Engineer: The target is the anaerobic benzoate catabolism transcriptional regulator from Microbacterium.

Target sequence: MVDTERSSALAHVIKTFRTEHVKMSRKELAKRSGVNESTIQKIEDGRSPNPGIFTIAAIAVELGLDVTDLLRRRTGPLRPQSLPRPAAPKSADDS

Starting binder: PSLFERLIEQSRDLVEKLEKRFPNQSPEARRFLRRVKRIIDRAAAAGPDGEDAPASERRLRNILNVLRAVWENYDEYNLDFEEEQ

In silico complex, binder last:
């Protein structure tokens, strides 16, 4: 059974990262990930409560998303600071 | 071996482990693994000295993290997924 909090968190993370961090259209994400654009839209709108793990993984690879906690089915709201960062140089500014 | 070469080797190893663990993979799994293998192969062909090597390293690190997350969580995650049978 799909966790509704997880589905909403997944939708928020994917849409925010695609539009604000990567700045990529849904059509381009579909092309790069191999996931149908309509499937991506349903996920981002919270209308696909149980996307397959490989569908999520394909999207995460193209967005540079680290979704380890989401894939482990952890519950809890994602805070604004929980957006994954792309891999950064080792001297990255953490503060 | 360089960090770049280690990322290539570790990513390929995990893809191989996933393929062996799930020999009757769904179409989604096959598509994902095929695309990831293509990305890895392109990075390997371009090599650690290409102009885009730092970006390739970032992408390979992300790919490795995603592969590891899938490996660690596949069974628990898919217990709740919708089945058509």
């Amino acid at each position: 059974m799909v966790d509704t909090e997880r589905s909403s968190a997944l939708a928020h993370v994917i849409k925010t990262f695609r539009t604000e961090h990567v700045k990529m259209s849904r059509k381009e994400l579909a092309k790069r990930s191999g996931v149908n654009e309509s499937t991506i839209q349903k996920i981002e709108d919270g209308r696909s409560p149980n996307p397959g793990i490989f569908t999520i993984a394909a999207i995460a690879v193209e967005l540079g998303l680290d979704v380890t906690d989401l894939l482990r089915r952890r519950t809890g709201p994602l805070r604004p600071q929980s957006l994954p960062r792309p891999a950064a140089p080792k001297s990255a500014d953490d503060s | 071996p360089s960090l770049f070469e280690r990322l290539i080797e570790q990513s390929r190893d995990l893809v191989e482990k996933l393929e062996k663990r799930f020999p009757n993979q769904s179409p989604e799994a096959r598509r994902f693994l095929r695309r990831v293998k293509r990305i890895i192969d392109r990075a390997a062909a371009a090599g650690p000295d290409g102009e885009d090597a730092p970006a390739s390293e970032r992408r390979l690190r992300n790919i490795l993290n995603v592969l590891r997350a899938v490996w660690e969580n596949y069974d628990e995650y898919n217990l709740d997924f919708e089945e058509e049978q």

Analyst: All structures and binding effects here are inferred by computation, not observed.

Engineer: Does Val70Lys, in the binder's third helix, leave predicted binding unchanged?

Analyst: No, it falls sharply. Val70 rests against the target's Phe54, whereas the lysine variant has no reliable bound arrangement. A charge probably suits this hydrophobic spot poorly. The starting design remains the incumbent.

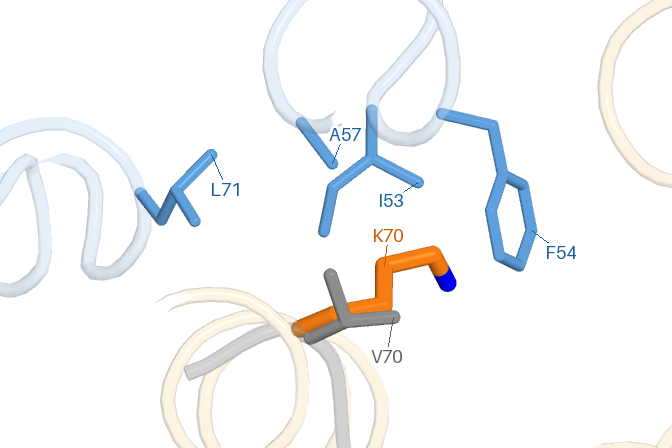
Val70Lys near the target's Ile53, Phe54, Ala57 and Leu71, with the old side chain gray, the new one orange and target residues blue. In every panel, a dashed line is a polar contact in that particular model; only those that persist from model to model count as bonds in the text.

Engineer: Would Glu82Leu, in helix 4, be expected to raise or lower binding relative to the incumbent?

Analyst: Raise it, most likely, so it is carried forward. Glu82 only grazes the target's Asn50, and leucine makes no lasting contact. The binder shifts, but the contacts don't explain the gain.

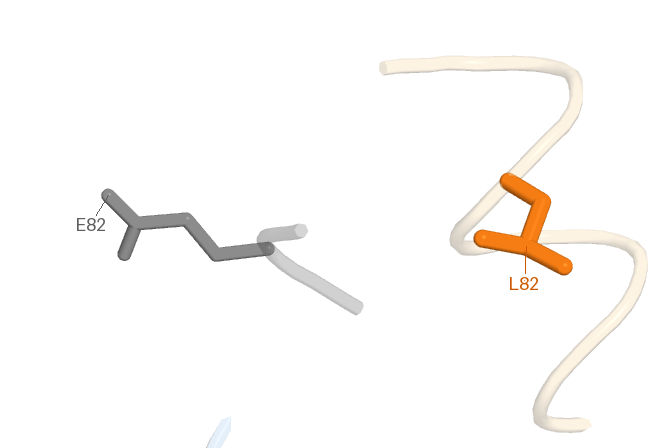
Glu82Leu, with no target residue close enough to show.

Engineer: Are Phe32Tyr, Asn62Trp, Asn73Val and Gln85Arg together expected to increase affinity?

Analyst: No, a large decrease is expected, and the complex can't be placed with confidence. In the incumbent, Phe32 in helix 2 covers the target's Phe54, Ala57, Ala58 and Val61. On helix 3, Asn62 hydrogen-bonds to the target's Leu65 backbone and Asn73 meets its Leu71 and Arg72. Gln85 is free. A buried hydroxyl or an oversized tryptophan could be responsible, but neither is isolated.

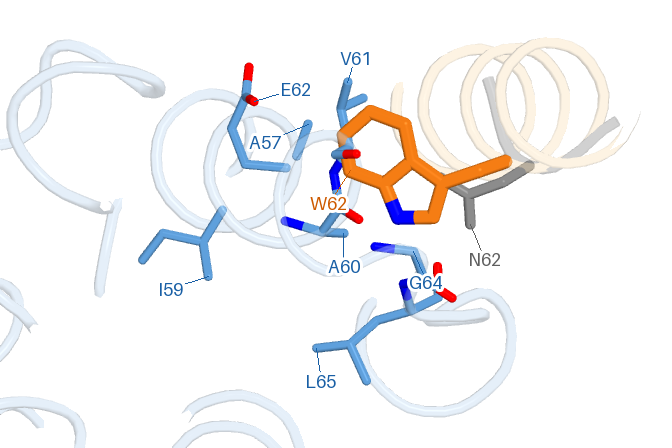
Asn62Trp near the target's Ala60, Val61, Gly64 and Leu65.

Engineer: Do Glu28Pro, Ala69Pro, Tyr77Arg and Phe81Arg leave modelled binding unchanged?

Analyst: No, it goes down. Tyr77 in helix 4 hydrogen-bonds to the target's Pro51 backbone and touches its Gly52 and Ile53; arginine does neither. Pro69 gains contact with the target's Val67, Thr68 and Leu71, while positions 28 and 81 contribute little either way. The binder's Asn62 also loses its backbone bond. Prolines may distort helices 2 and 3, though no single cause is established.

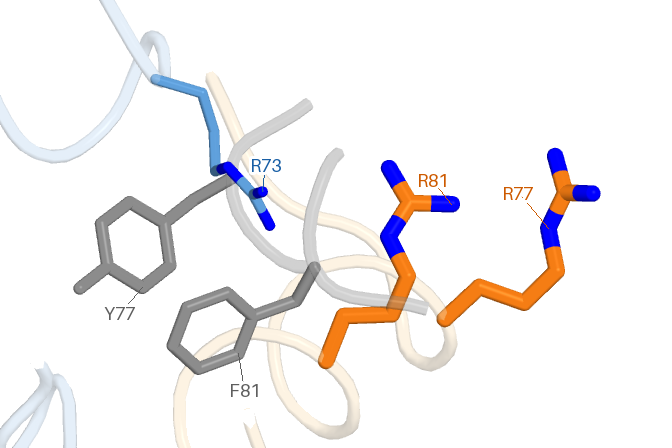
Tyr77Arg and Phe81Arg, shown with the target's Arg73.

Engineer: Would Asn62His be expected to raise or lower binding?

Analyst: Raise it, most likely, making this the incumbent. Asparagine touches the target's Gly64 and bonds to its Leu65 backbone. Histidine bonds to the Ala60 backbone instead and lies against Ala60, Val61, Gly64 and Leu65. Its ring plausibly covers more of this helix end and loop while still offering a hydrogen bond. The gain comes despite the binder's Glu72 losing a salt bridge to the target's Arg72.

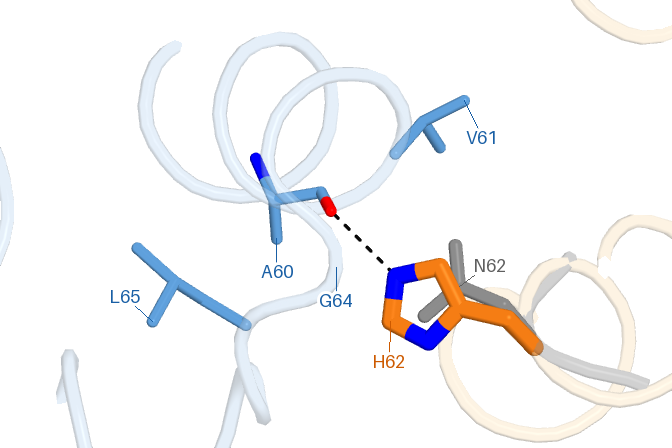
Asn62His beside the target's Ala60, Val61, Gly64 and Leu65.

Engineer: Is Asn73Ile expected to increase affinity?

Analyst: No, a decrease is expected. Asparagine sits against the target's Leu71, while isoleucine meets Ile53 instead. The binder moves, and its Tyr77 loses the target's Leu71 and Arg74. That rearrangement may cost more than the new hydrophobic contact returns.

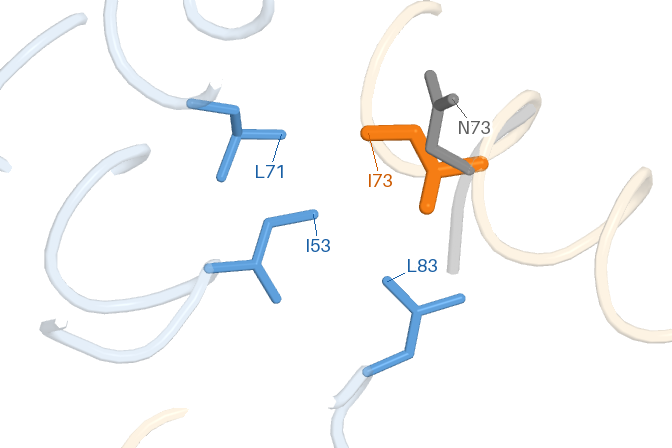
Asn73Ile near the target's Ile53, Leu71 and Leu83.

Engineer: Do Arg31Leu, Asn73Phe, Leu79Ala and Glu84Arg leave predicted binding unchanged?

Analyst: No, it declines. Leu31 in helix 2 keeps arginine's contact with the target's Gly34, and Phe73 adds the target's Arg72 to Leu71. In helix 4, position 79 stays uninvolved, but the previously free position 84 now brings a positive charge near the target's Arg74. Repulsion may contribute, as may the binder's Val66 leaving the target's Val67.

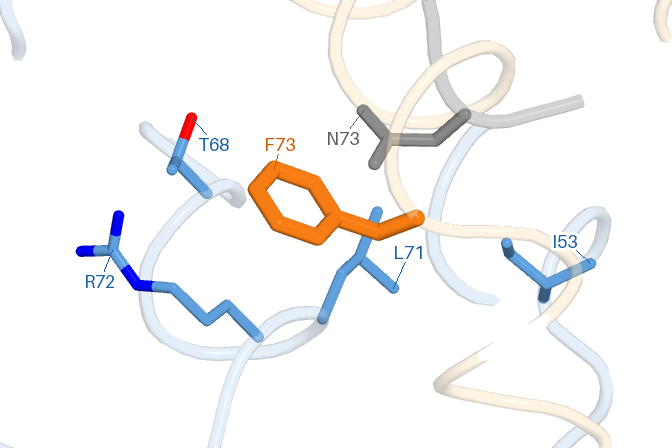
Asn73Phe near the target's Ile53, Thr68, Leu71 and Arg72.

Engineer: Would Ile39Val, in helix 2, be expected to raise or lower binding against the incumbent?

Analyst: Neither; it likely stays about the same, so isoleucine remains. Ile39 only brushes the target's Val61, and the shorter valine falls out of reach. That marginal contact apparently matters little.

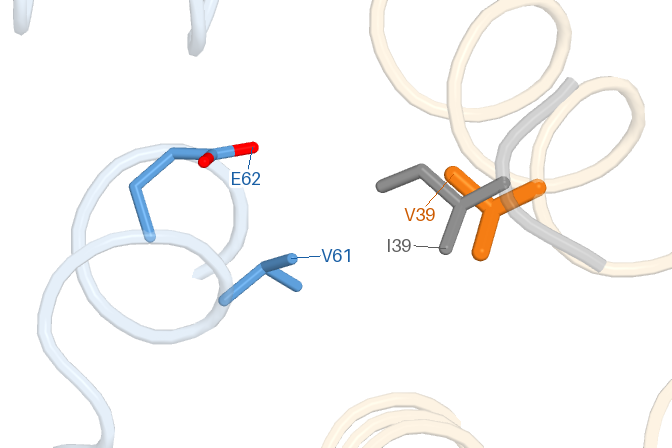
Ile39Val near the target's Val61 and Glu62.

Engineer: Are Phe4Tyr, Glu28Ser, Ile39Lys and Phe81Arg expected to increase affinity?

Analyst: Yes, an increase is expected, and all four enter the incumbent. Lys39 lies along the target's Val61 and forms a salt bridge with its Glu62, while the binder's Arg59 gives up its own bridge there. Lysine's hydrocarbon stem and charged tip suit those neighbours. Positions 4 and 81 stay clear of the target, and position 28 still skims its Phe54 and Thr55. Lys39 is a plausible contributor, but can't take sole credit.

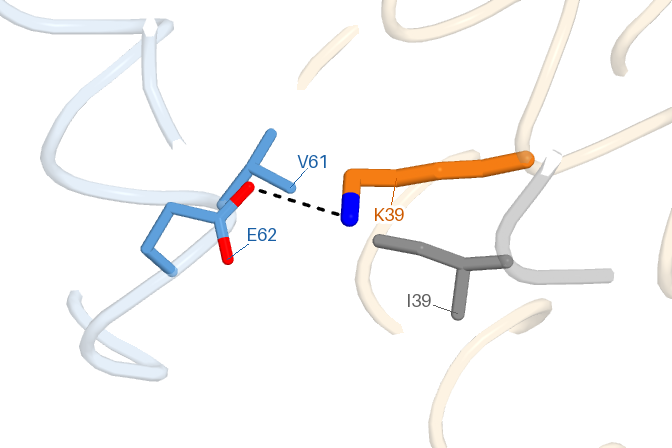
Ile39Lys beside the target's Val61 and Glu62.

Engineer: Do Ser28Leu, Val66Trp, Val70Phe and Tyr77Leu leave modelled binding unchanged?

Analyst: No, it drops steeply, although each gains contact. On the target, Leu28 engages Phe54 and Leu77 reaches Ile53. Trp66 adds Ala60 to valine's Ala57, Val61 and Val67, and Phe70 spreads from Phe54 to Ile53 and Ala57. Meanwhile the binder's His62 loses its hydrogen bond and its hold on the target's Val61 and Leu65. The larger rings may prop helix 3 out of position.

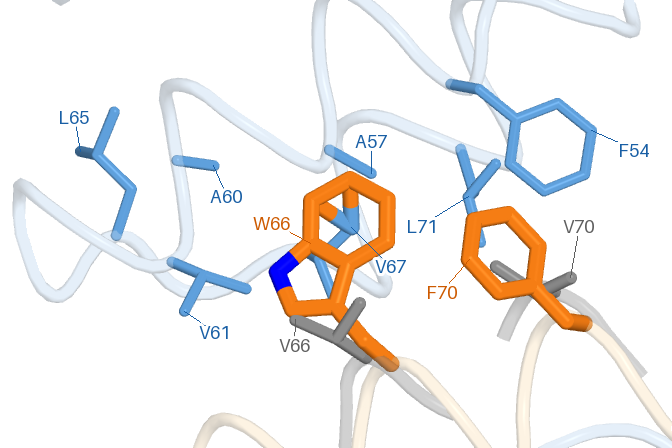
Val66Trp and Val70Phe near the target's Phe54, Ala57, Ala60, Val61 and Val67.

Engineer: Would Glu72Asp, in helix 3, be expected to raise or lower binding?

Analyst: Neither, most likely, and the incumbent stands. Glu72 has no steady partner by now, and aspartate merely grazes the target's Ser91. Keeping the charge at this peripheral position seems to change little.

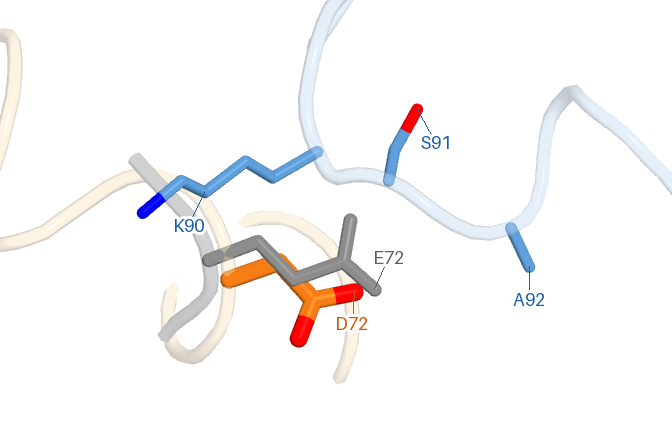
Glu72Asp near the target's Lys90, Ser91 and Ala92.

Engineer: Are Arg35Glu, Asn73Ala, Leu79Tyr and Asp80Arg expected to increase affinity?

Analyst: No, a decrease is expected. Arg35 in helix 2 hydrogen-bonds to the backbone of the target's Lys31 and Arg32 and lies against its Ser33 and Gly34. Glutamate hardly reaches them, and can't donate to the carbonyls exposed at a helix end. Ala73 also gives up the target's Leu71, while positions 79 and 80 remain uninvolved. Either loss could matter.

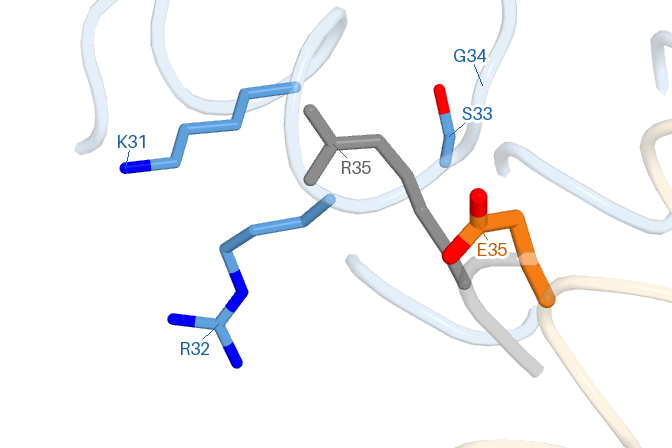
Arg35Glu near the target's Lys31, Arg32, Ser33 and Gly34.

Engineer: Do Arg31Asp, Arg35Trp, Val36Tyr and Asp75Glu leave predicted binding unchanged?

Analyst: No, it falls a long way. Asp31 loses arginine's bond to the target's Gly34 backbone. Trp35 keeps the bond to the target's Arg32 but not Lys31. Where Val36 skims the target's Val61, tyrosine presses against it and bonds to the Ala58 backbone, while the binder's Lys39 loses Val61. Loop position 75 stays free. Crowding along helix 2 and lost positive charge are both possible causes.

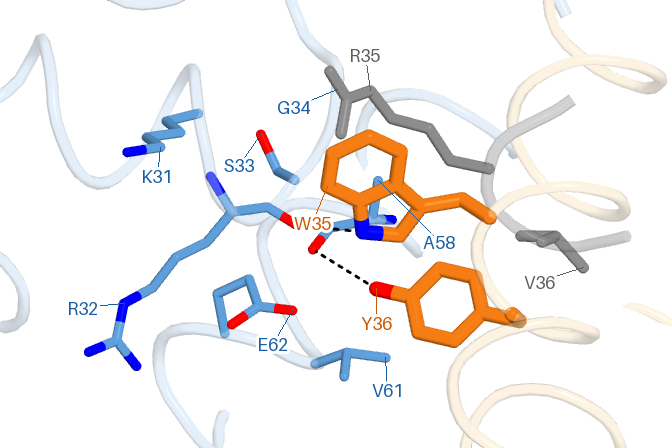
Arg35Trp and Val36Tyr near the target's Lys31, Arg32, Gly34, Ala58 and Val61.

Engineer: Would Ala69Tyr, Glu72Val, Asn73Tyr and Leu79Trp be expected to raise or lower binding?

Analyst: Lower it greatly, most likely. Tyr69 adds the target's Thr68 to alanine's Val67. Tyr73 keeps the target's Leu71, adds Ile53 and Leu78, and hydrogen-bonds to Arg74. Positions 72 and 79 stay detached. The binder shifts, perhaps to fit the rings, but these contacts don't account for the drop.

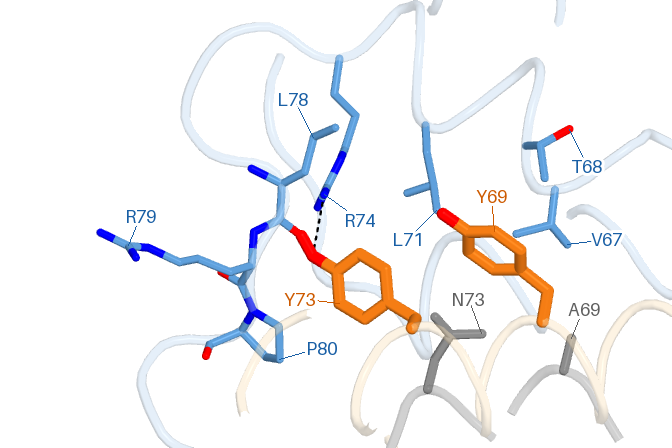
Asn73Tyr and Ala69Tyr near the target's Val67, Thr68, Leu71, Arg74 and Leu78.

Engineer: Is Ala69Met expected to increase affinity?

Analyst: No, a decrease is expected. Methionine extends beyond the target's Val67 to Ala57, Thr68 and Leu71, but the binder's Val66 loses Val67 and its Asn73 loses Leu71. The longer side chain seems to displace its neighbours on helix 3.

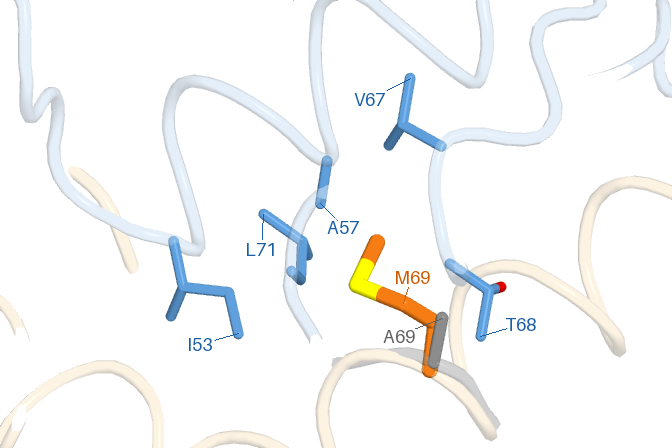
Ala69Met near the target's Ala57, Val67, Thr68 and Leu71.

Engineer: Do Phe32Val, Arg35Gln, Asn73Trp and Glu76Phe leave modelled binding unchanged?

Analyst: No, it goes down heavily. Val32 retains the target's Phe54 and Ala58 but loses Ala57, and Gln35 lacks arginine's backbone bonds. Trp73 adds the target's Ile53 and Leu78, and position 76, previously free, just brushes its Leu83. Those additions probably can't offset a looser helix 2, though the effects aren't separated.

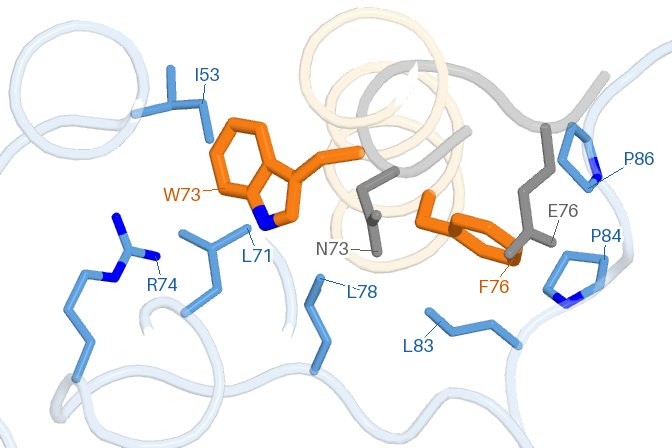
Asn73Trp and Glu76Phe near the target's Ile53, Leu71, Leu78 and Leu83.

Engineer: Which candidate is best overall?

Analyst: The one combining Glu82Leu and Asn62His with Phe4Tyr, Glu28Ser, Ile39Lys and Phe81Arg. It is predicted to bind far better than the starting design, with a confidently modelled interface.

Final binder: PSLYERLIEQSRDLVEKLEKRFPNQSPSARRFLRRVKRKIDRAAAAGPDGEDAPASERRLRHILNVLRAVWENYDEYNLDRLEEQ

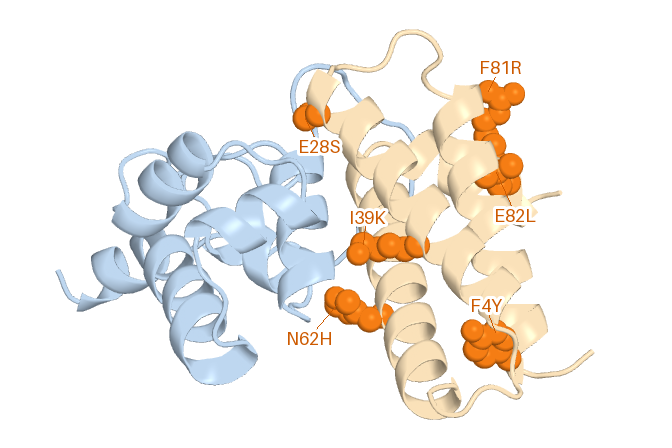
The final complex, with the target pale blue, the binder pale orange and side chains that differ from the start as orange spheres.

Engineer: What does this target want from a binder?

Analyst: The predictions favor a close hydrophobic fit from helices 2 and 3. The binder's Ala29, Phe32, Val66, Ala69 and Val70 cover the target's Phe54, Ala57, Ala58, Val61 and Val67, with one aromatic ring among otherwise small side chains. Around them, the favored design bonds to exposed target backbone through Arg31 and Arg35, near target residues 31 to 34, and through His62, at the target's Ala60. Its Lys39 pairs with the target's Glu62, and its Asn73 rests on Leu71.

They disfavor lysine at binder position 70, methionine at 69 and isoleucine at 73. Less certainly, since these come in groups, they disfavor replacing Phe32 or Arg35, adding helical prolines, and putting large rings along helix 3's binding face. Extra contacts often accompany weaker predicted binding, so a new side chain should leave its neighbours' interactions intact.